The target is centrosomal protein of 120 kDa.

Target sequence: MVSKSDQLLIVVSILEGRHFPKRPKHMLVVEAKFDGEQLATDPVDHTDQPEFATELAWEIDRKALHQHRLQRTPIKLQCFALDPVTSAKETIGYIVLDLRTAQETKQAPKWYQLLSNKYTKFKSEIQISIALETDTKPPVDSFKAKGAPPRDGKGSHSVTQAGVQWCDLGLPQPRLPGSSDSPASAS

Starting minibinder: QLEQIRRELYRRMQQARSYKSISKEELEIQLKLARKARERFIKHGGDAEFAERAYEWIKNRLLKIVQ

Predicted starting complex, target first:
Amino acid sequence: MVSKSDQLLIVVSILEGRHFPKRPKHMLVVEAKFDGEQLATDPVDHTDQPEFATELAWEIDRKALHQHRLQRTPIKLQCFALDPVTSAKETIGYIVLDLRTAQETKQAPKWYQLLSNKYTKFKSEIQISIALETDTKPPVDSFKAKGAPPRDGKGSHSVTQAGVQWCDLGLPQPRLPGSSDSPASAS
Amino acid sequence: QLEQIRRELYRRMQQARSYKSISKEELEIQLKLARKARERFIKHGGDAEFAERAYEWIKNRLLKIVQ
């Protein structure tokens, strides 16, 4: 009953582009804005098929999600060409995503055509998927630290490293096999 | 920003653990995303050893379950 997860993530995966011109002295950046919060990909080479492969995520609780769906708050992606020497940005075009298409079930990525595309001879597109995910903090896990994966294969070996990595990754502490049950769920 | 990417790496490890199986097409997408997250983490000043270990863990997990 407890709020299992009032906390969600709106996850936008920006995979690759196509039908871009080649501009070898420039980079491409996609900035994504939702509800006043802006996130961005790193700059990637401005090829005809830019490889963004970046996931951007906004934290949101279920109440706020409901409100944004009612208001149809947009997720706007702005594509820029960036001069890596001067840091100058040139607006290329944009895409607007509808939060209502963000579903908890996995969806295949889709190609979106840039609106107001500055490259008028090109019909540049970006492959994007959008989803809702439960914002499970890195489990303290507990089970993750050991439990689950270790049981397979060189569990102890991989698991120990994974467990150690989980600690090194900022997890509170590694989970020992006996961390009880669910320990992770530590009671 | 660095903290966001760190959270992304953790999410990807959790996803990799939660998959029961993965298709070859999805595997390619997931590995591509993980590689970029590793690269971004390092570029933004994150610890390279951590990023490499996180990526290797994700890769090894997903490869075990690819159909």

Every structure and every effect on binding described here comes from computational prediction, not measurement.

## Mutant 1: R17K

Problem: Should R17K be a priority when choosing which binders to make?

Solution: Yes, predicted binding rises. Neither arginine nor lysine holds a steady target contact at this spot on the binder's first helix, so the contacts don't explain the gain, though the pose shifts. This mutant becomes the parent, the design on which further changes are made.

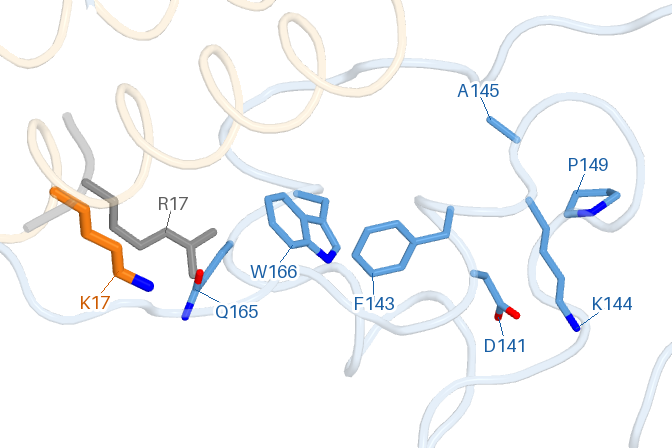
R17K with target residues including Phe143 and Trp166; the old side chain is gray, the new one orange and the target's residues blue. In every panel, a dashed line is a polar contact in that particular model; the text goes by what most predictions agree on, which may be fewer bonds.

## Mutant 2: R7V

Problem: Suppose R7V is introduced. What happens to binding?

Solution: Predicted binding decreases, so the parent stays. The binder's Arg7, on helix 1, forms salt bridges with target Glu59 and Asp135, despite the target's positive Lys137 nearby. Short, neutral valine keeps neither bridge, which probably explains the drop. The pose also shifts, separating binder Tyr10 and Met13 from target Pro138 and Leu169.

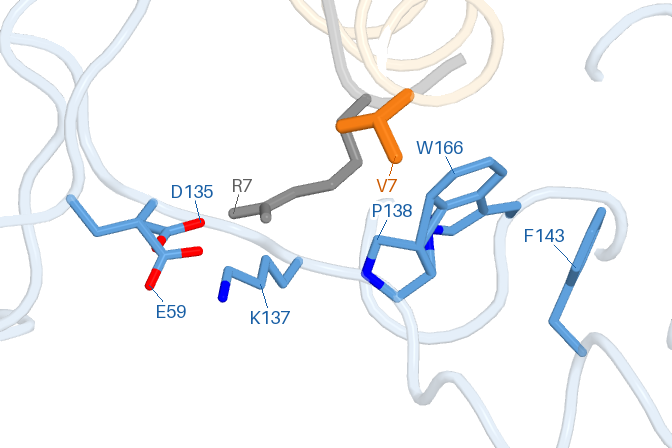
R7V with target Glu59, Asp135 and Lys137.

## Mutant 3: D47L

Problem: Does D47L compromise binding relative to the parent?

Solution: Yes, it is predicted to, and it is dropped. Neither side chain in this binder loop touches the target consistently. The cost may be indirect, since binder Met13 loses its contact with target Leu169.

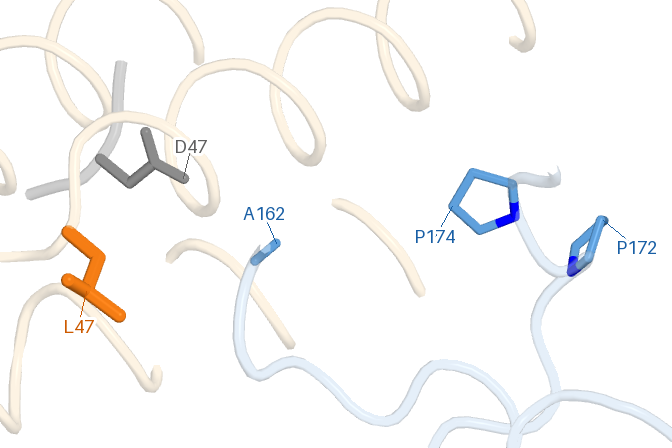
D47L with target Ala162, Pro172 and Pro174.

## Mutant 4: E8H and R40K

Problem: How would E8H with R40K change the interaction with the target?

Solution: The pair is predicted to weaken it sharply and is discarded. In the parent, Glu8 on helix 1 lies against the like-charged target Glu55, while Arg40 on helix 2 forms a salt bridge with target Asp42. The mutant cannot be placed reliably on the target, so its contacts are unknown, and neither change can be blamed alone.

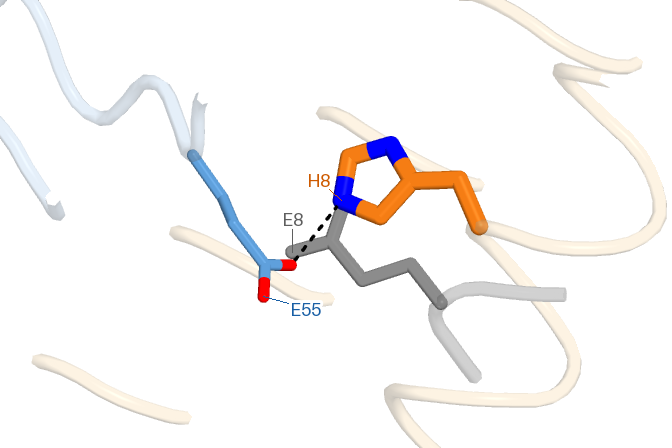
E8H with target Glu55.

## Mutant 5: Q15R and K36S

Problem: Is a binder carrying Q15R and K36S worth prioritizing?

Solution: Yes, predicted binding rises greatly, making this the new parent. On binder helix 1, Gln15 donates a hydrogen bond to target Glu133, whereas Arg15 forms salt bridges with both Glu55 and Glu133 on the target's strands. On helix 2, Ser36 keeps the lysine's contact with target Ala53 and adds a hydrogen bond to its backbone.

In the shifted pose, binder Arg40 also bonds to that backbone, giving up its salt bridge to target Asp42. Better charge pairing and a closer fit may both help, but their effects cannot be separated.

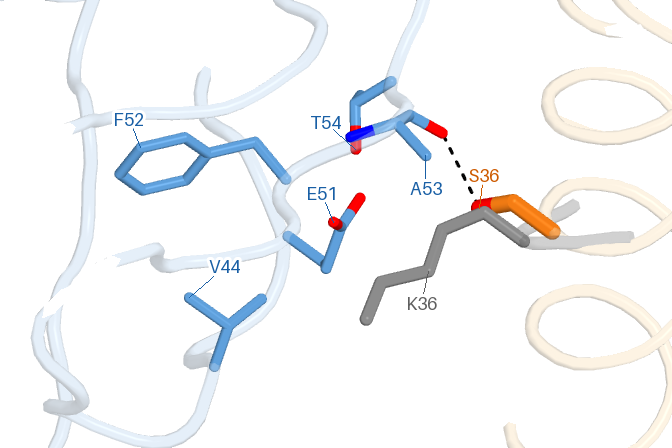
K36S with target Phe52, Ala53 and Thr54.

## Mutant 6: Q4Y and R40H

Problem: What happens to binding if Q4Y and R40H go in together?

Solution: Predicted binding falls steeply, and neither change is kept. The parent's Gln4, on helix 1, only grazes target Leu39, while its Arg40 rests on target Asp42 and Thr54 and bonds to the Ala53 backbone. No trustworthy pose emerges for the mutant. As in mutant 4, losing the arginine is a plausible cause, but a second change clouds the picture.

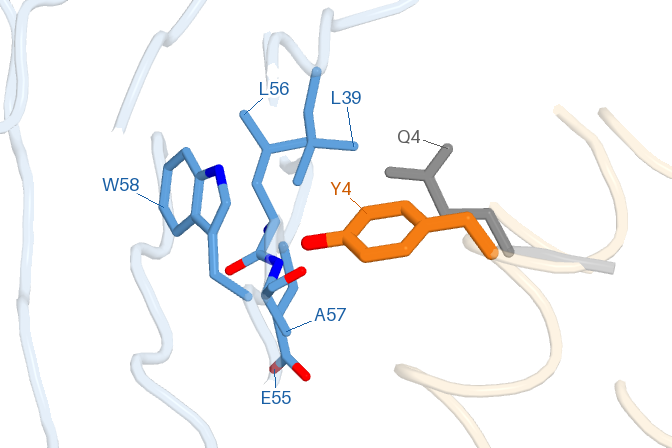
Q4Y laid onto the parent's pose, with target Leu39, Ala57 and Trp58.

## Mutant 7: W57Y

Problem: Does W57Y cost the parent any binding?

Solution: No, predicted binding roughly matches the parent's, and the parent stays. Trp57 on binder helix 3 just brushes target Leu171, and tyrosine makes no lasting contact, so there seems to be little to lose, even though the pose moves.

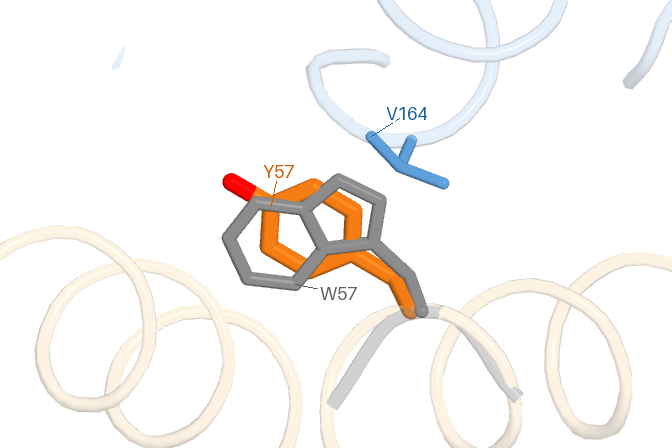
W57Y with target Val164, the old binder laid onto the new pose.

## Mutant 8: R6F

Problem: How would R6F affect the interaction?

Solution: It is predicted to strengthen it, and the change is carried forward. Arg6 on binder helix 1 has no stable partner on the target, but Phe6 nestles against target Pro138, Ser142, Phe143 and Trp166. An aromatic ring probably suits this largely nonpolar patch better than a charge does. As the pose adjusts, binder Leu2 and Glu3 also meet target Phe143.

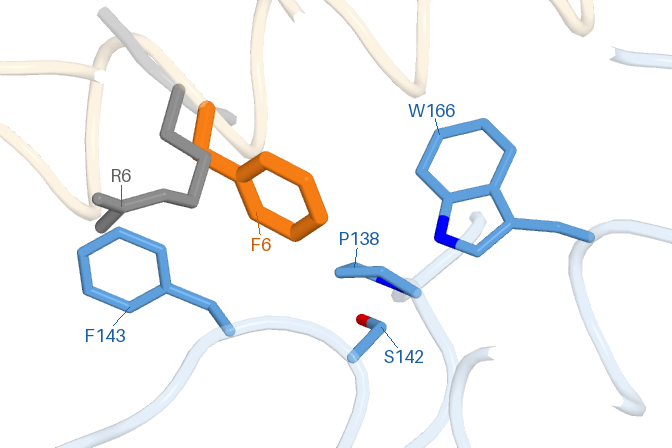
R6F with target Pro138, Ser142, Phe143 and Trp166.

## Mutant 9: R53K and W57Y

Problem: Should R53K with W57Y move up the list of binders to make?

Solution: There is no particular reason: predicted binding is about the same, so the parent is retained. On binder helix 3, Arg53 leans on target Pro172, whereas Lys53 only skims target Arg175. Binder Tyr57 keeps the tryptophan's contact with target Leu171 and picks up Pro172, perhaps evening things out.

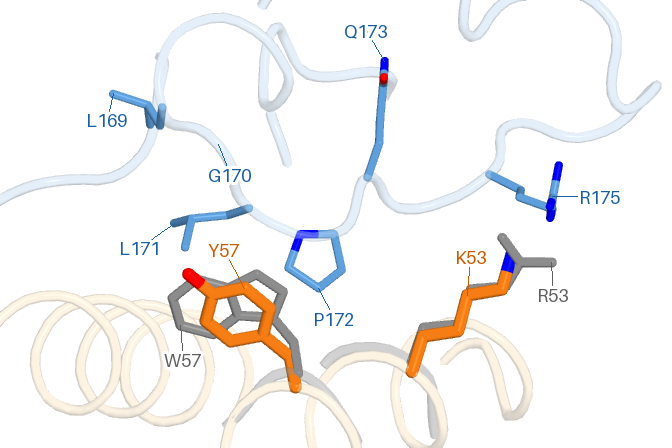
W57Y and R53K with target Leu171, Pro172 and Arg175.

## Mutant 10: K17L and S36Q

Problem: Say K17L and S36Q are introduced. What happens to binding?

Solution: Predicted binding drops by a wide margin, and the pair is set aside. Binder Leu17 gains a contact with target Leu169 that lysine lacks. Binder Gln36 still touches target Ala53 but loses the serine's hydrogen bond to its backbone, and the pose shifts. That bond is a likely factor, though neither change is tested alone.

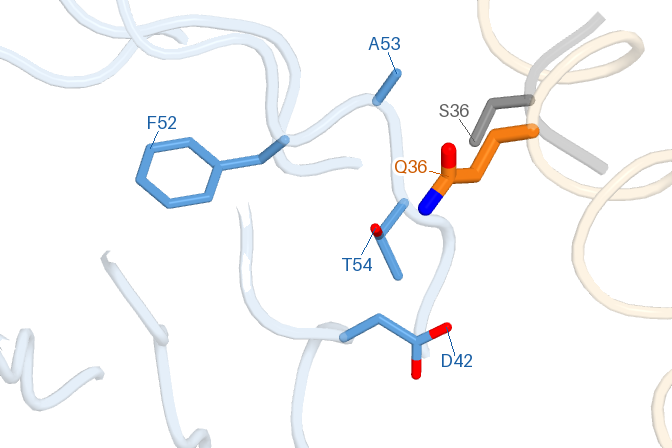
S36Q with target Asp42, Phe52, Ala53 and Thr54.

## Mutant 11: Q1M and E8Q

Problem: Do Q1M and E8Q compromise binding?

Solution: Yes, predicted binding is weaker, so the parent stands. The binder's first residue has no steady target contact either way. Binder Gln8 removes the like-charge pairing with target Glu55 but also loses most of the glutamate's packing there. That packing may matter more than the repulsion, although the paired changes and a shifted pose leave this uncertain.

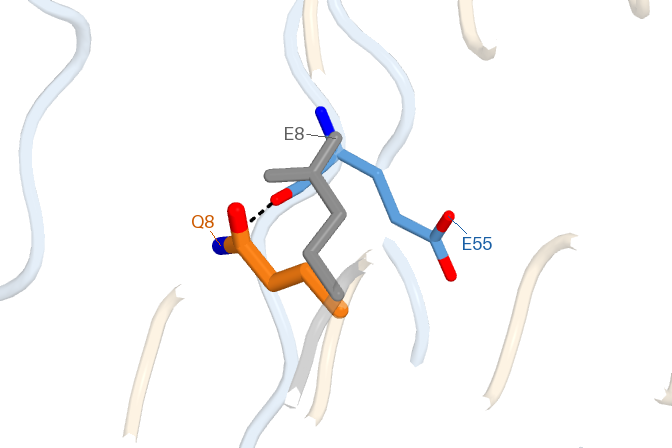
E8Q with target Glu55.

## Mutant 12: R40M

Problem: What would R40M do to the interaction?

Solution: It is predicted to weaken it, so binder Arg40 stays. Methionine still lies against target Asp42, but loses the contact with Thr54 and the hydrogen bond to the Ala53 backbone. This single change suggests that the site needs arginine's polar tip as well as its length.

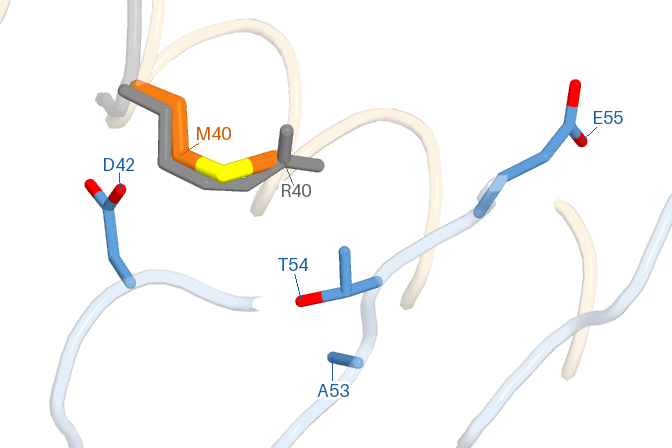
R40M with target Asp42, Ala53 and Thr54.

## Mutant 13: W57Y

Problem: Now that the parent carries Phe6, does W57Y deserve priority?

Solution: Not particularly; predicted binding is essentially unchanged, and tryptophan remains. Both rings rest on target Leu171, so either appears adequate for this nonpolar contact.

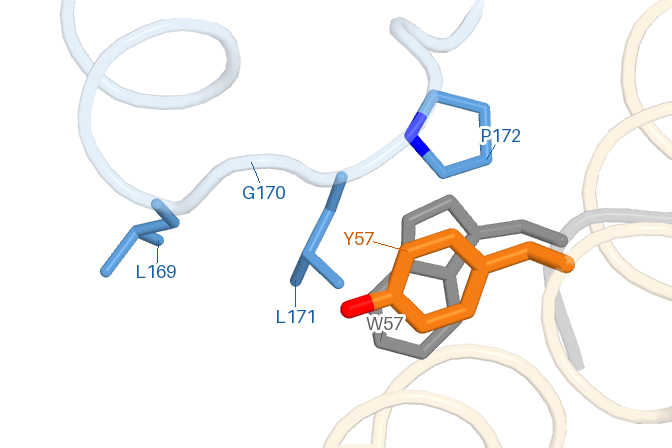
W57Y with target Leu169, Leu171 and Pro172.

## Mutant 14: I29Y

Problem: If I29Y goes in, what happens to binding?

Solution: Predicted binding decreases, and the change is dropped. Ile29 on binder helix 2 fits against target Leu15 and Pro109, while tyrosine keeps only Leu15. A compact, branched side chain probably matches this hydrophobic spot better than a long, flat one.

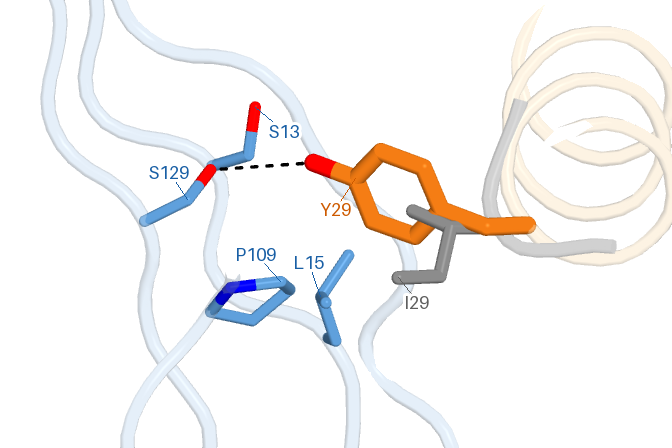
I29Y with target Leu15 and Pro109.

## Mutant 15: D47E

Problem: Does D47E compromise binding relative to the parent?

Solution: No, the two are predicted to bind about equally, and the parent is kept. Binder Asp47 makes no steady contact, and the longer glutamate only brushes target Ala162, Gly163 and Val164, apparently too lightly to matter.

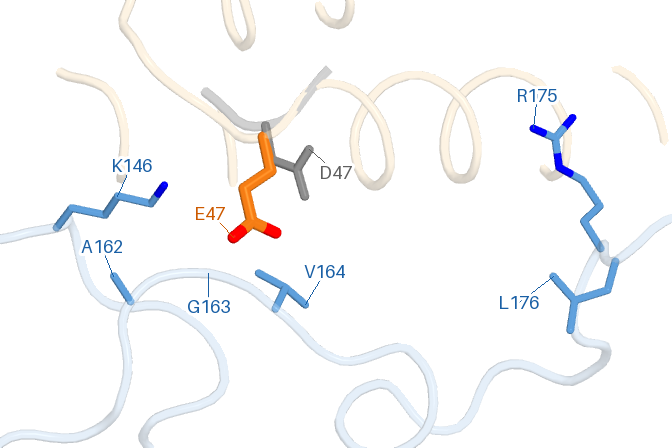
D47E with target Ala162, Gly163 and Val164.

## Mutant 16: R12L and R53K

Problem: How would R12L with R53K change the interaction?

Solution: The pair is predicted to strengthen it, and both changes join the parent. On binder helix 1, Leu12 gives up the arginine's salt bridge and hardly reaches target Glu55. Binder Lys53 trades the arginine's contact with target Pro172 for Trp166, Pro174 and Leu176. The pose shifts, letting binder Glu8 hydrogen-bond to the backbone of target Glu55, which binder Leu33 now touches too.

The gain may come from this reseating. R53K brings no benefit alongside W57Y in mutant 9, and R12L is not tested alone, so the credit stays with the pair.

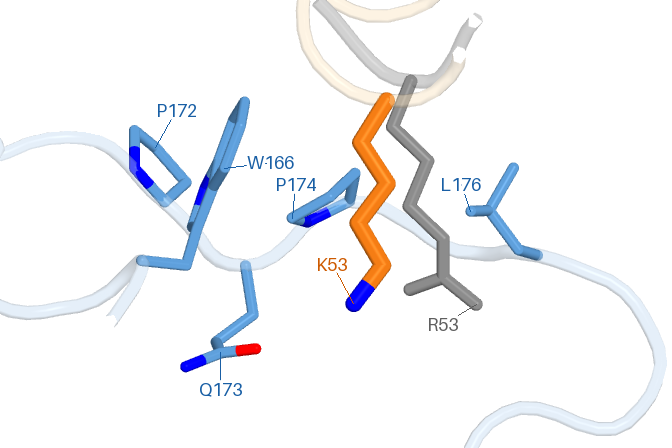
R53K with target Trp166, Pro172, Pro174 and Leu176.

## Mutant 17: G45Q

Problem: Should G45Q be prioritized?

Solution: There is little reason to, as predicted binding holds level, and glycine stays. This binder loop position swaps a glancing contact with target Lys146 for one with Pro177. A new hydrogen bond from binder Gln4 to the backbone of target Ala40 brings no evident benefit.

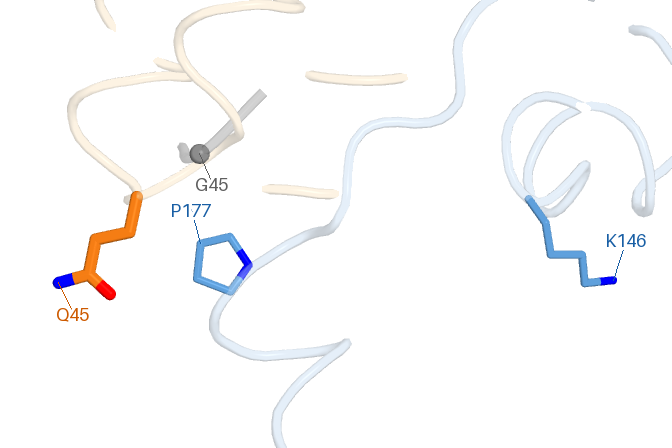
G45Q with target Lys146 and Pro177.

## Mutant 18: D47T

Problem: Suppose D47T is introduced. What happens to binding?

Solution: Predicted binding stays put, and so does the parent. Binder Asp47 now grazes target Ala162, whereas threonine settles against target Gln161. Elsewhere, binder Glu52 meets target Leu176, while binder Glu26 and Phe41 lose target Lys106 and Phe143. The gains and losses may cancel.

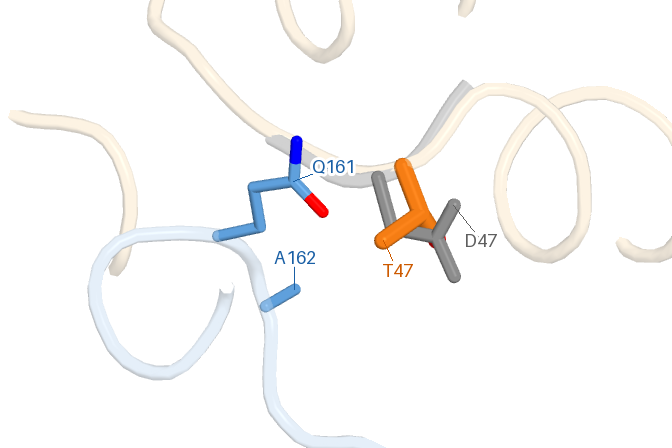
D47T with target Gln161 and Ala162.

## What this target wants

Mutant 16 is the best of the series, with far better predicted binding than the start. It carries R6F, R12L, Q15R, K36S, R17K and R53K.

Final sequence: QLEQIFRELYRLMQRAKSYKSISKEELEIQLKLARSARERFIKHGGDAEFAEKAYEWIKNRLLKIVQ

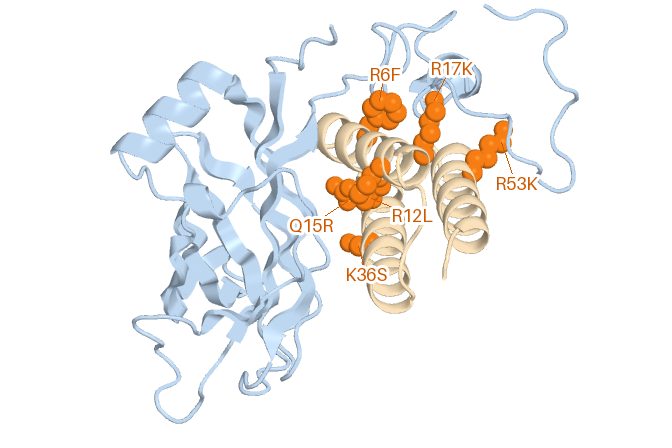
The final complex, with the target pale blue, the binder pale orange and side chains that differ from the start as orange spheres.

On helix 1, the predictions favor an aromatic residue at binder position 6, against target Pro138 and Phe143, and positive charges at 11 and 15, facing the acidic patch of target Glu55 and Glu133. Not every salt bridge there is needed, since the best design has leucine at 12.

On helix 2, they favor aliphatic side chains at binder positions 29 and 33, against target Leu15. Binder Ser36 and Arg40 supply hydrogen bonds to the backbone of target Ala53. On helix 3, binder Phe50, Lys53, Ala54 and Trp57 offer nonpolar surface around target Trp166, and tyrosine does about as well at 57 in the parents tested.

The predictions argue against replacing binder Arg40, and against valine at 7, tyrosine at 29 or leucine at 47. Replacing binder Glu8 or enlarging Ser36 also looks risky, though that evidence comes from paired changes. The polar swaps tried at binder loop positions 45 and 47 are tolerated but offer no predicted gain.